Reading a minibinder interface through its mutations

The surface this binder covers is mostly helical, with a hydrophobic patch that has acidic side chains on one side and the end of a helix on the other. It belongs to a glycosyl transferase family 3 N-terminal domain-containing protein from Acidobacteriota.

The target sequence is: MREKERFSREKERFSSTELTALRNDLLQGGLADSHEAAELLQIFLMGRGYGVSPQAALDAVGRVEMSGCSLPVLQHELENLALVM

The starting minibinder, 71 residues long, is: HPPTPEEEEAAARLRHNRSFLRARIVELAQGSEATRGSGLSEETKRAIIARNDRIIALLSKFIQRITDELA

Backbone model:
Amino acid sequence: MREKERFSREKERFSSTELTALRNDLLQGGLADSHEAAELLQIFLMGRGYGVSPQAALDAVGRVEMSGCSLPVLQHELENLALVM
Amino acid sequence: HPPTPEEEEAAARLRHNRSFLRARIVELAQGSEATRGSGLSEETKRAIIARNDRIIALLSKFIQRITDELA
């Protein structure tokens, strides 16, 4: 049976194109101000129907900044934020 | 087909999010106006306003995505 197909759809919550665009926006100047970077994460997620606390977004930015804004870490943090809602 | 309670809750969250994003556009536009009247250098003013314009464009894109989803 194909019951695992639903879990596969959840694993593709954010496309590579969307993540790359967000990363570029962060690198243009968002990482120079952690509060504005957190806002970018927040509006990205809110546009997709998630609710995100400002503090959770700010904490996630810290980890993204420590990774040099790597796509794997950015994706991981966004998925964690979407789960907390 | 009438919406389920779950669909109504999701739609309410989308409308709430859209309202939040619209209010943020107003705040950024007000920030750009304040920047124009400030004592900052012209180069600094242009950079701040250009950044606000980029964020407003993103907000508008996501507002449209929500509007399309609610349609």

Two binder helices meet the target. The first presents N17, F20 and L21 to target M46, and R24 to target E39. The second places L59 and F62 against target I43, with R51 and R65 reaching target E36 and E18. All structures and binding effects here are computed rather than measured, so they may be mistaken. Each mutant is compared with the parent sequence, meaning the best design up to that point.

What does R51N do in the binder's second helix? It is predicted to weaken binding. The arginine lies against target E36 and forms a salt bridge with it. Asparagine is shorter and neutral, so it probably cannot replace that contact, although the mutant has no reliable bound structure to confirm this.

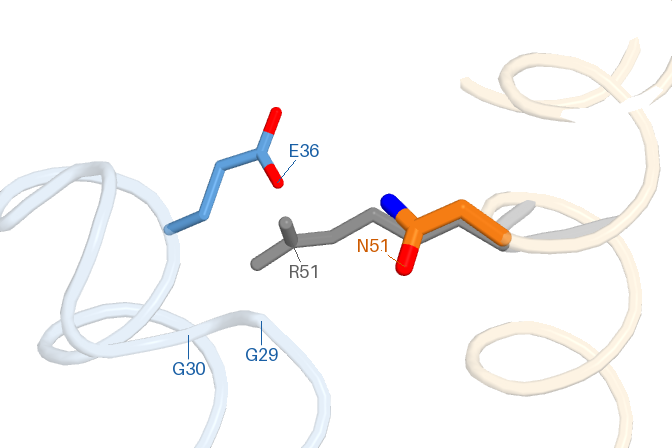
R51N overlaid on the parent's pose near target G29, G30 and E36, with the old side chain gray, the new one orange and target residues blue. Throughout, dashed lines are the polar contacts of just the one model drawn; the discussion ignores those that don't recur across predictions.

How does F20L fare in the first helix? Predicted affinity is far higher, and this mutant becomes the parent sequence. Both side chains rest on target M46, so the contacts alone do not explain the gain. Leucine may simply fit beside the methionine more comfortably than a rigid ring does.

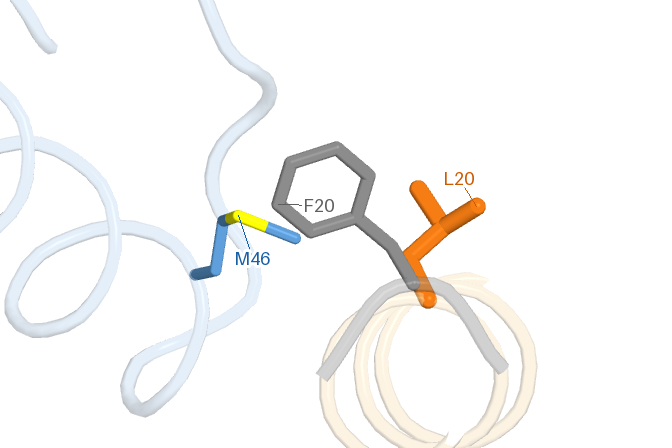
F20L beside target M46.

What about the same swap in the second helix, F62L? It scores far below the parent sequence. The phenylalanine covers target I43, F44 and G47, while the leucine mutant cannot be placed with confidence. Leucine's branched shape may suit this spot poorly, even though it is also hydrophobic.

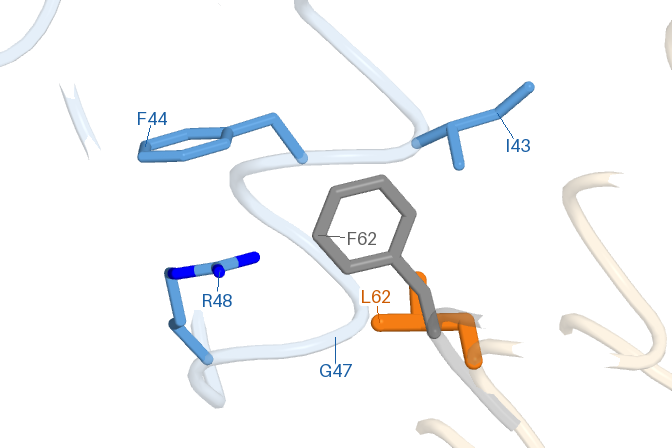
F62L with target I43, F44, G47 and R48.

What happens with R65P? It is expected to hurt a great deal. R65 forms a salt bridge with target E18 while sitting near the like charge of target R48. The mutant's binding geometry is uncertain, but proline lacks a backbone amide hydrogen and probably disrupts this end of the second helix.

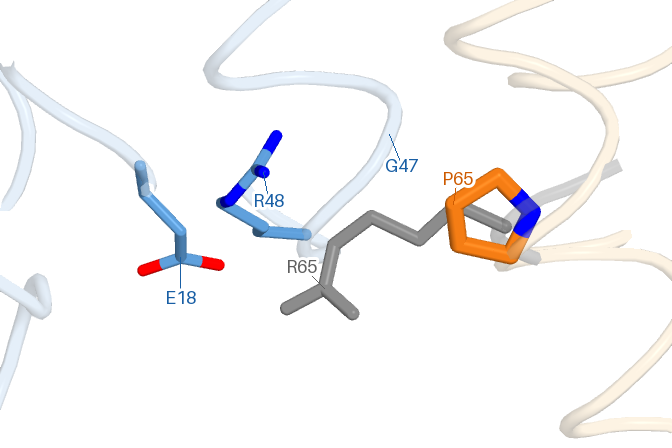
R65P near target E18, G47 and R48.

How does R51A compare? Predicted affinity is much lower. Alanine cannot make the parent's salt bridge to target E36, and no dependable bound arrangement emerges. Alanine generally favors helices, so the missing side-chain contact is a likelier cause than a damaged fold.

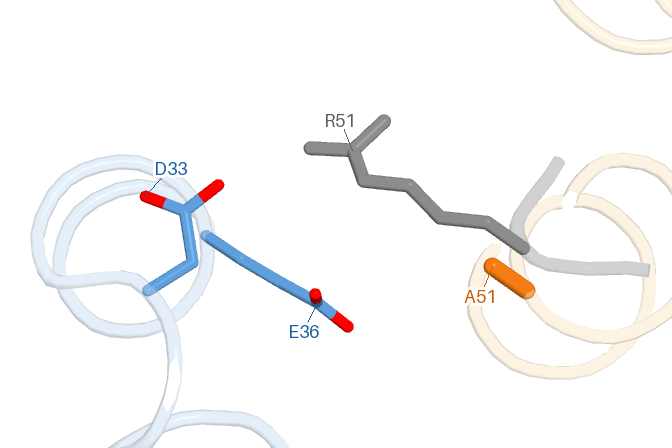
R51A near target D33 and E36.

What if R24K, R51E and L59S come together? The mutant scores below the parent sequence. K24 keeps the salt bridge to target E39, but E51 puts a negative charge against target E36, and S59 only grazes target I43, where leucine made solid contact. Repulsion and lost packing are both plausible costs, though their effects cannot be separated.

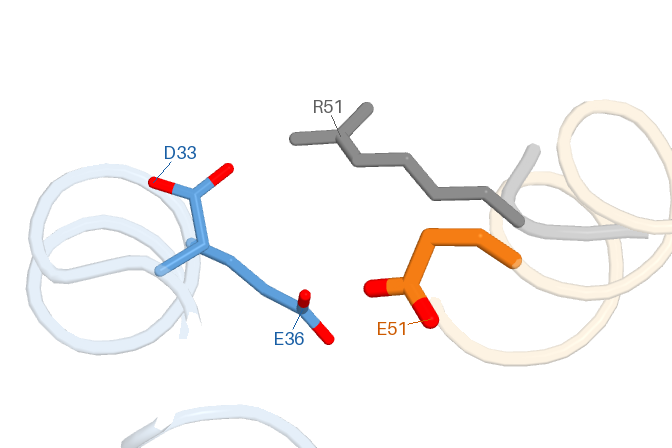
R51E with target D33 and E36.

And the combination of R54K, I55H and L59W? It is predicted to weaken binding sharply. In the parent, R54 pairs with target E36, I55 lightly brushes target E36 and E39, and L59 rests on target I43. The mutant has no trustworthy placement. Tryptophan might crowd the interface, but any of the three mutations could be responsible.

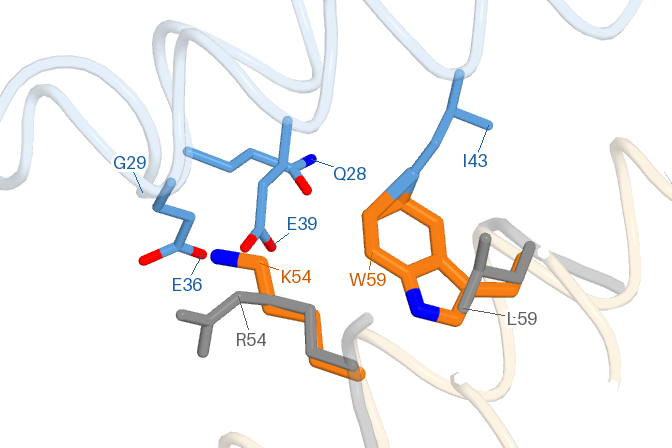
R54K and L59W with target Q28, G29, E36, E39 and I43.

What does A10R change near the start of the first helix? It is expected to help, and it joins F20L in the parent sequence. Alanine has no consistent contact with the target, whereas arginine reaches the backbone of target R48 and makes a hydrogen bond. Binder R13 also picks up a hydrogen bond to the backbone of target G49. Carbonyls at the end of a helix often lack partners, which may be why a long donor suits this site.

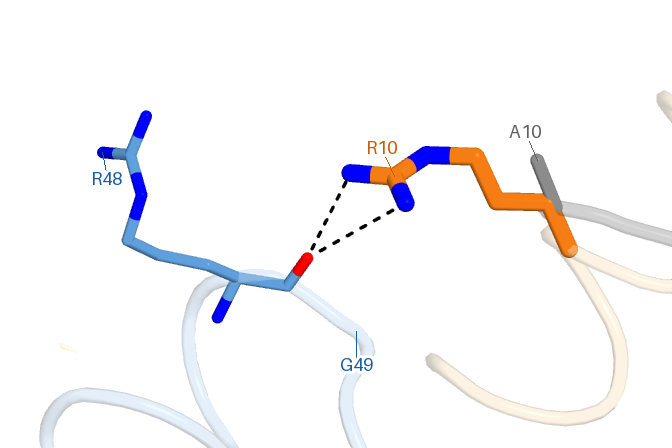
A10R beside target R48 and G49.

Where does R51V land? It scores far below the new parent sequence. Here the arginine lies against target E36, which valine hardly reaches. Lost reach is a likely explanation, perhaps compounded by valine's low preference for helices.

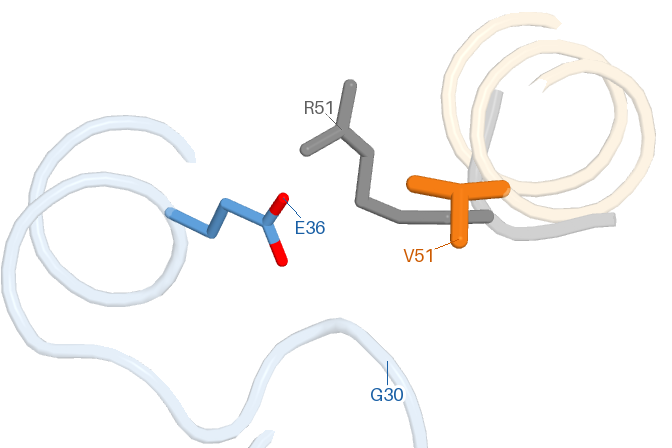
R51V near target G30 and E36.

What is the effect of L14S in the first helix? Predicted affinity is far lower. L14 sits against target G49, and the serine mutant cannot be positioned reliably. Glycine leaves the target's loop backbone accessible, and a small polar side chain probably cannot cover it as leucine does.

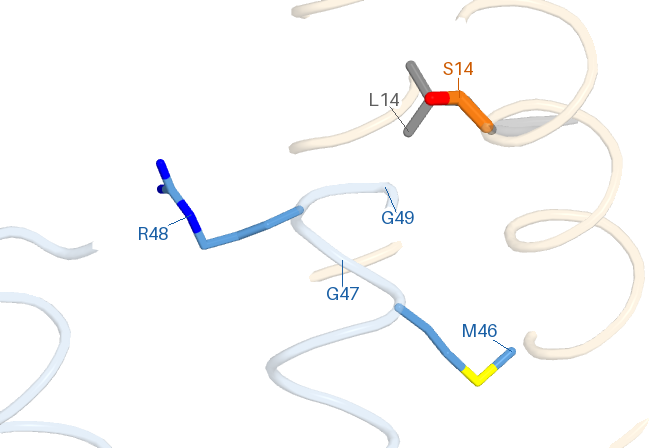
L14S with target M46, G47, R48 and G49.

What follows from L58A, L59A and F62S together? They are predicted to strengthen binding greatly, and all three enter the parent sequence. Position 58 trades contacts with target D25 and L40 for one with target I43, while A59 nearly lets go of I43. S62 gives up the ring's contact with target F44 but still touches I43 and adds a hydrogen bond to its backbone. Binder I55 also settles against target E39.

Smaller side chains may let the second helix sit more snugly. No single mutation can take the credit, but the contrast with F62L suggests that what works at position 62 depends on its neighbors, on hydrogen bonding, or on both.

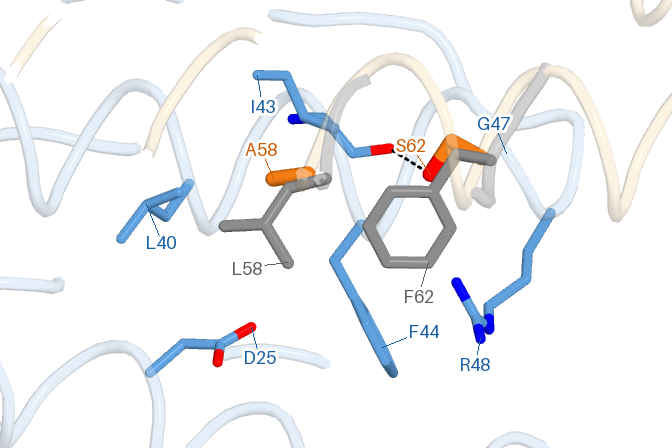
F62S and L58A with target D25, L40, I43, F44, G47 and R48.

How do L21Y, R24K and I55Y perform as a set? They are expected to hurt badly. In the parent, L21 contacts target I43 and M46, R24 forms a salt bridge with target E39, and I55 lies against target E36 and E39. How the mutant would sit is unclear. Two bulky tyrosines could overfill the interface, though a contribution from the lysine cannot be excluded.

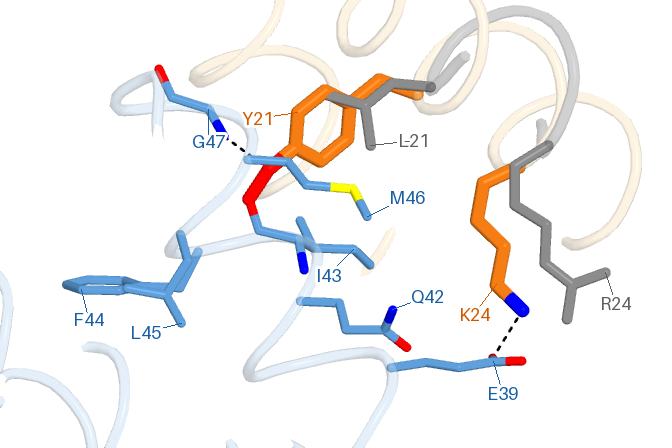
L21Y and R24K near target residues including E39, I43 and M46.

Does K61R make a difference? It scores about level with the parent sequence, so K61 stays. Either side chain forms a salt bridge from the second helix to target D25, suggesting that both ways of supplying the positive charge serve equally well.

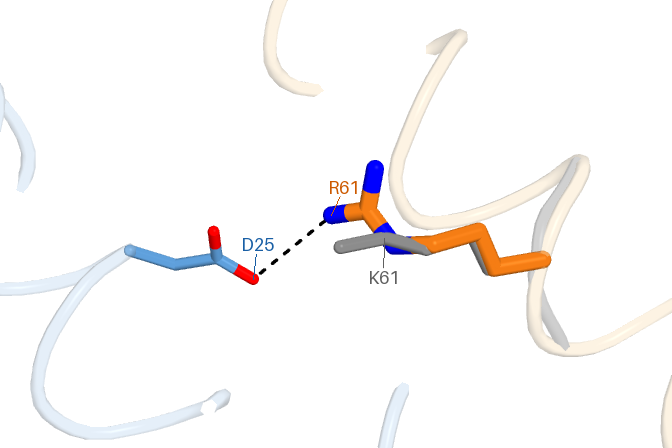
K61R beside target D25.

What about S19A in the first helix? Predicted affinity is essentially unchanged, and the mutation is not kept. Neither serine nor alanine holds a lasting contact with the target, which fits the lack of an effect.

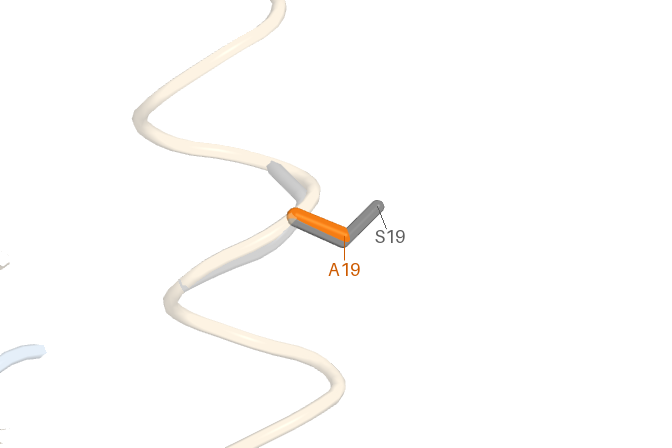
S19A, with no target residue close enough to draw.

What comes of R65L? It is expected to neither help nor hurt appreciably, and the parent keeps R65. Leucine still leans on target R48 but loses the salt bridge to target E18 and a hydrogen bond to the backbone of target G47. Removing a positive charge beside R48 may offset those losses. This also suggests that the trouble with R65P lies with proline itself.

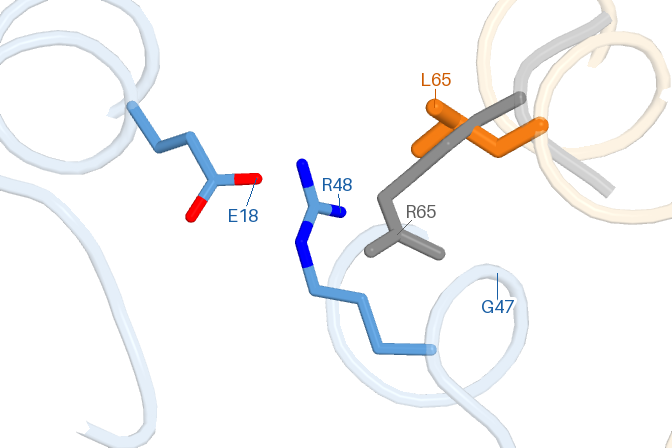
R65L with target E18, G47 and R48.

What do R10E, N17D and A58V do in combination? They are predicted to weaken binding substantially. E10 loses the hydrogen bond to target R48 and only skims target G49. D17 still touches target M46 but no longer bonds to the backbone of M46 or Y50, probably because aspartate lacks asparagine's donor group. Binder L14 also loses its contact with target G49, and R65 its hydrogen bond to target G47.

Meanwhile, V58 touches target D25, L40 and F44 as well as I43, and binder R54 and I55 gain contacts too. The extra packing apparently fails to make up for the losses, although the three mutations are not tested separately.

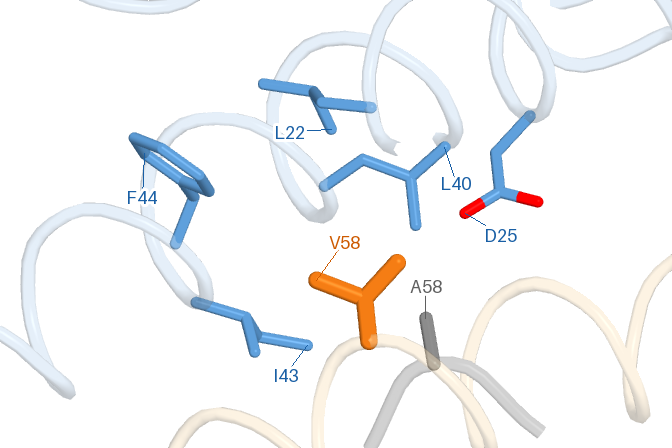
A58V among target L22, D25, L40, I43 and F44.

The best design overall carries A10R, F20L, L58A, L59A and F62S. It scores far above the start, and its interface is predicted with confidence.

Its sequence is: HPPTPEEEERAARLRHNRSLLRARIVELAQGSEATRGSGLSEETKRAIIARNDRIIAAASKSIQRITDELA

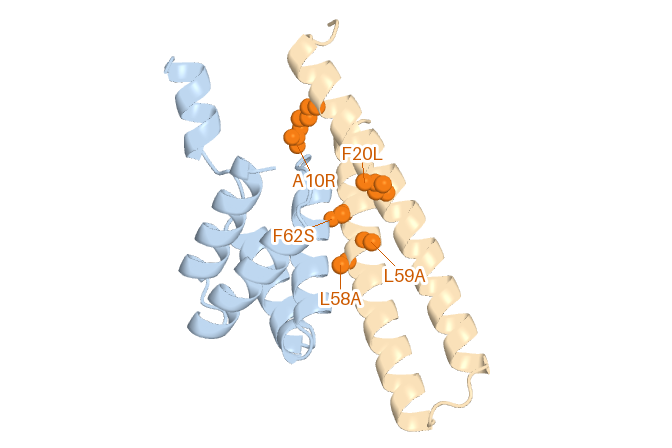
The final complex, with the target pale blue, the binder pale orange and side chains that differ from the start as orange spheres.

Against this target, the predictions favor a first helix that offers hydrogen-bond donors, R10, R13 and N17, to the target backbone between M46 and Y50. They also favor leucines at binder positions 14, 20 and 21 to cover target G49, M46 and I43. On the second helix, the preferred arrangement around target I43 is a group of small residues, A58, A59 and S62, with I55 resting on target E36 and E39.

The target's acidic side is met by positive binder residues: R24 at E39, R51 and R54 at E36, and lysine or arginine at position 61 for D25. Arginine scores best of the residues tried at position 51, while position 19 tolerates alanine and position 65 tolerates leucine. The predictions argue against short side chains at 51, serine at 14, proline at 65 and F62L on its own. With less certainty, because these mutations come in groups, they also disfavor acidic residues at 10, 17 and 51 and bulky aromatics at 21, 55 and 59.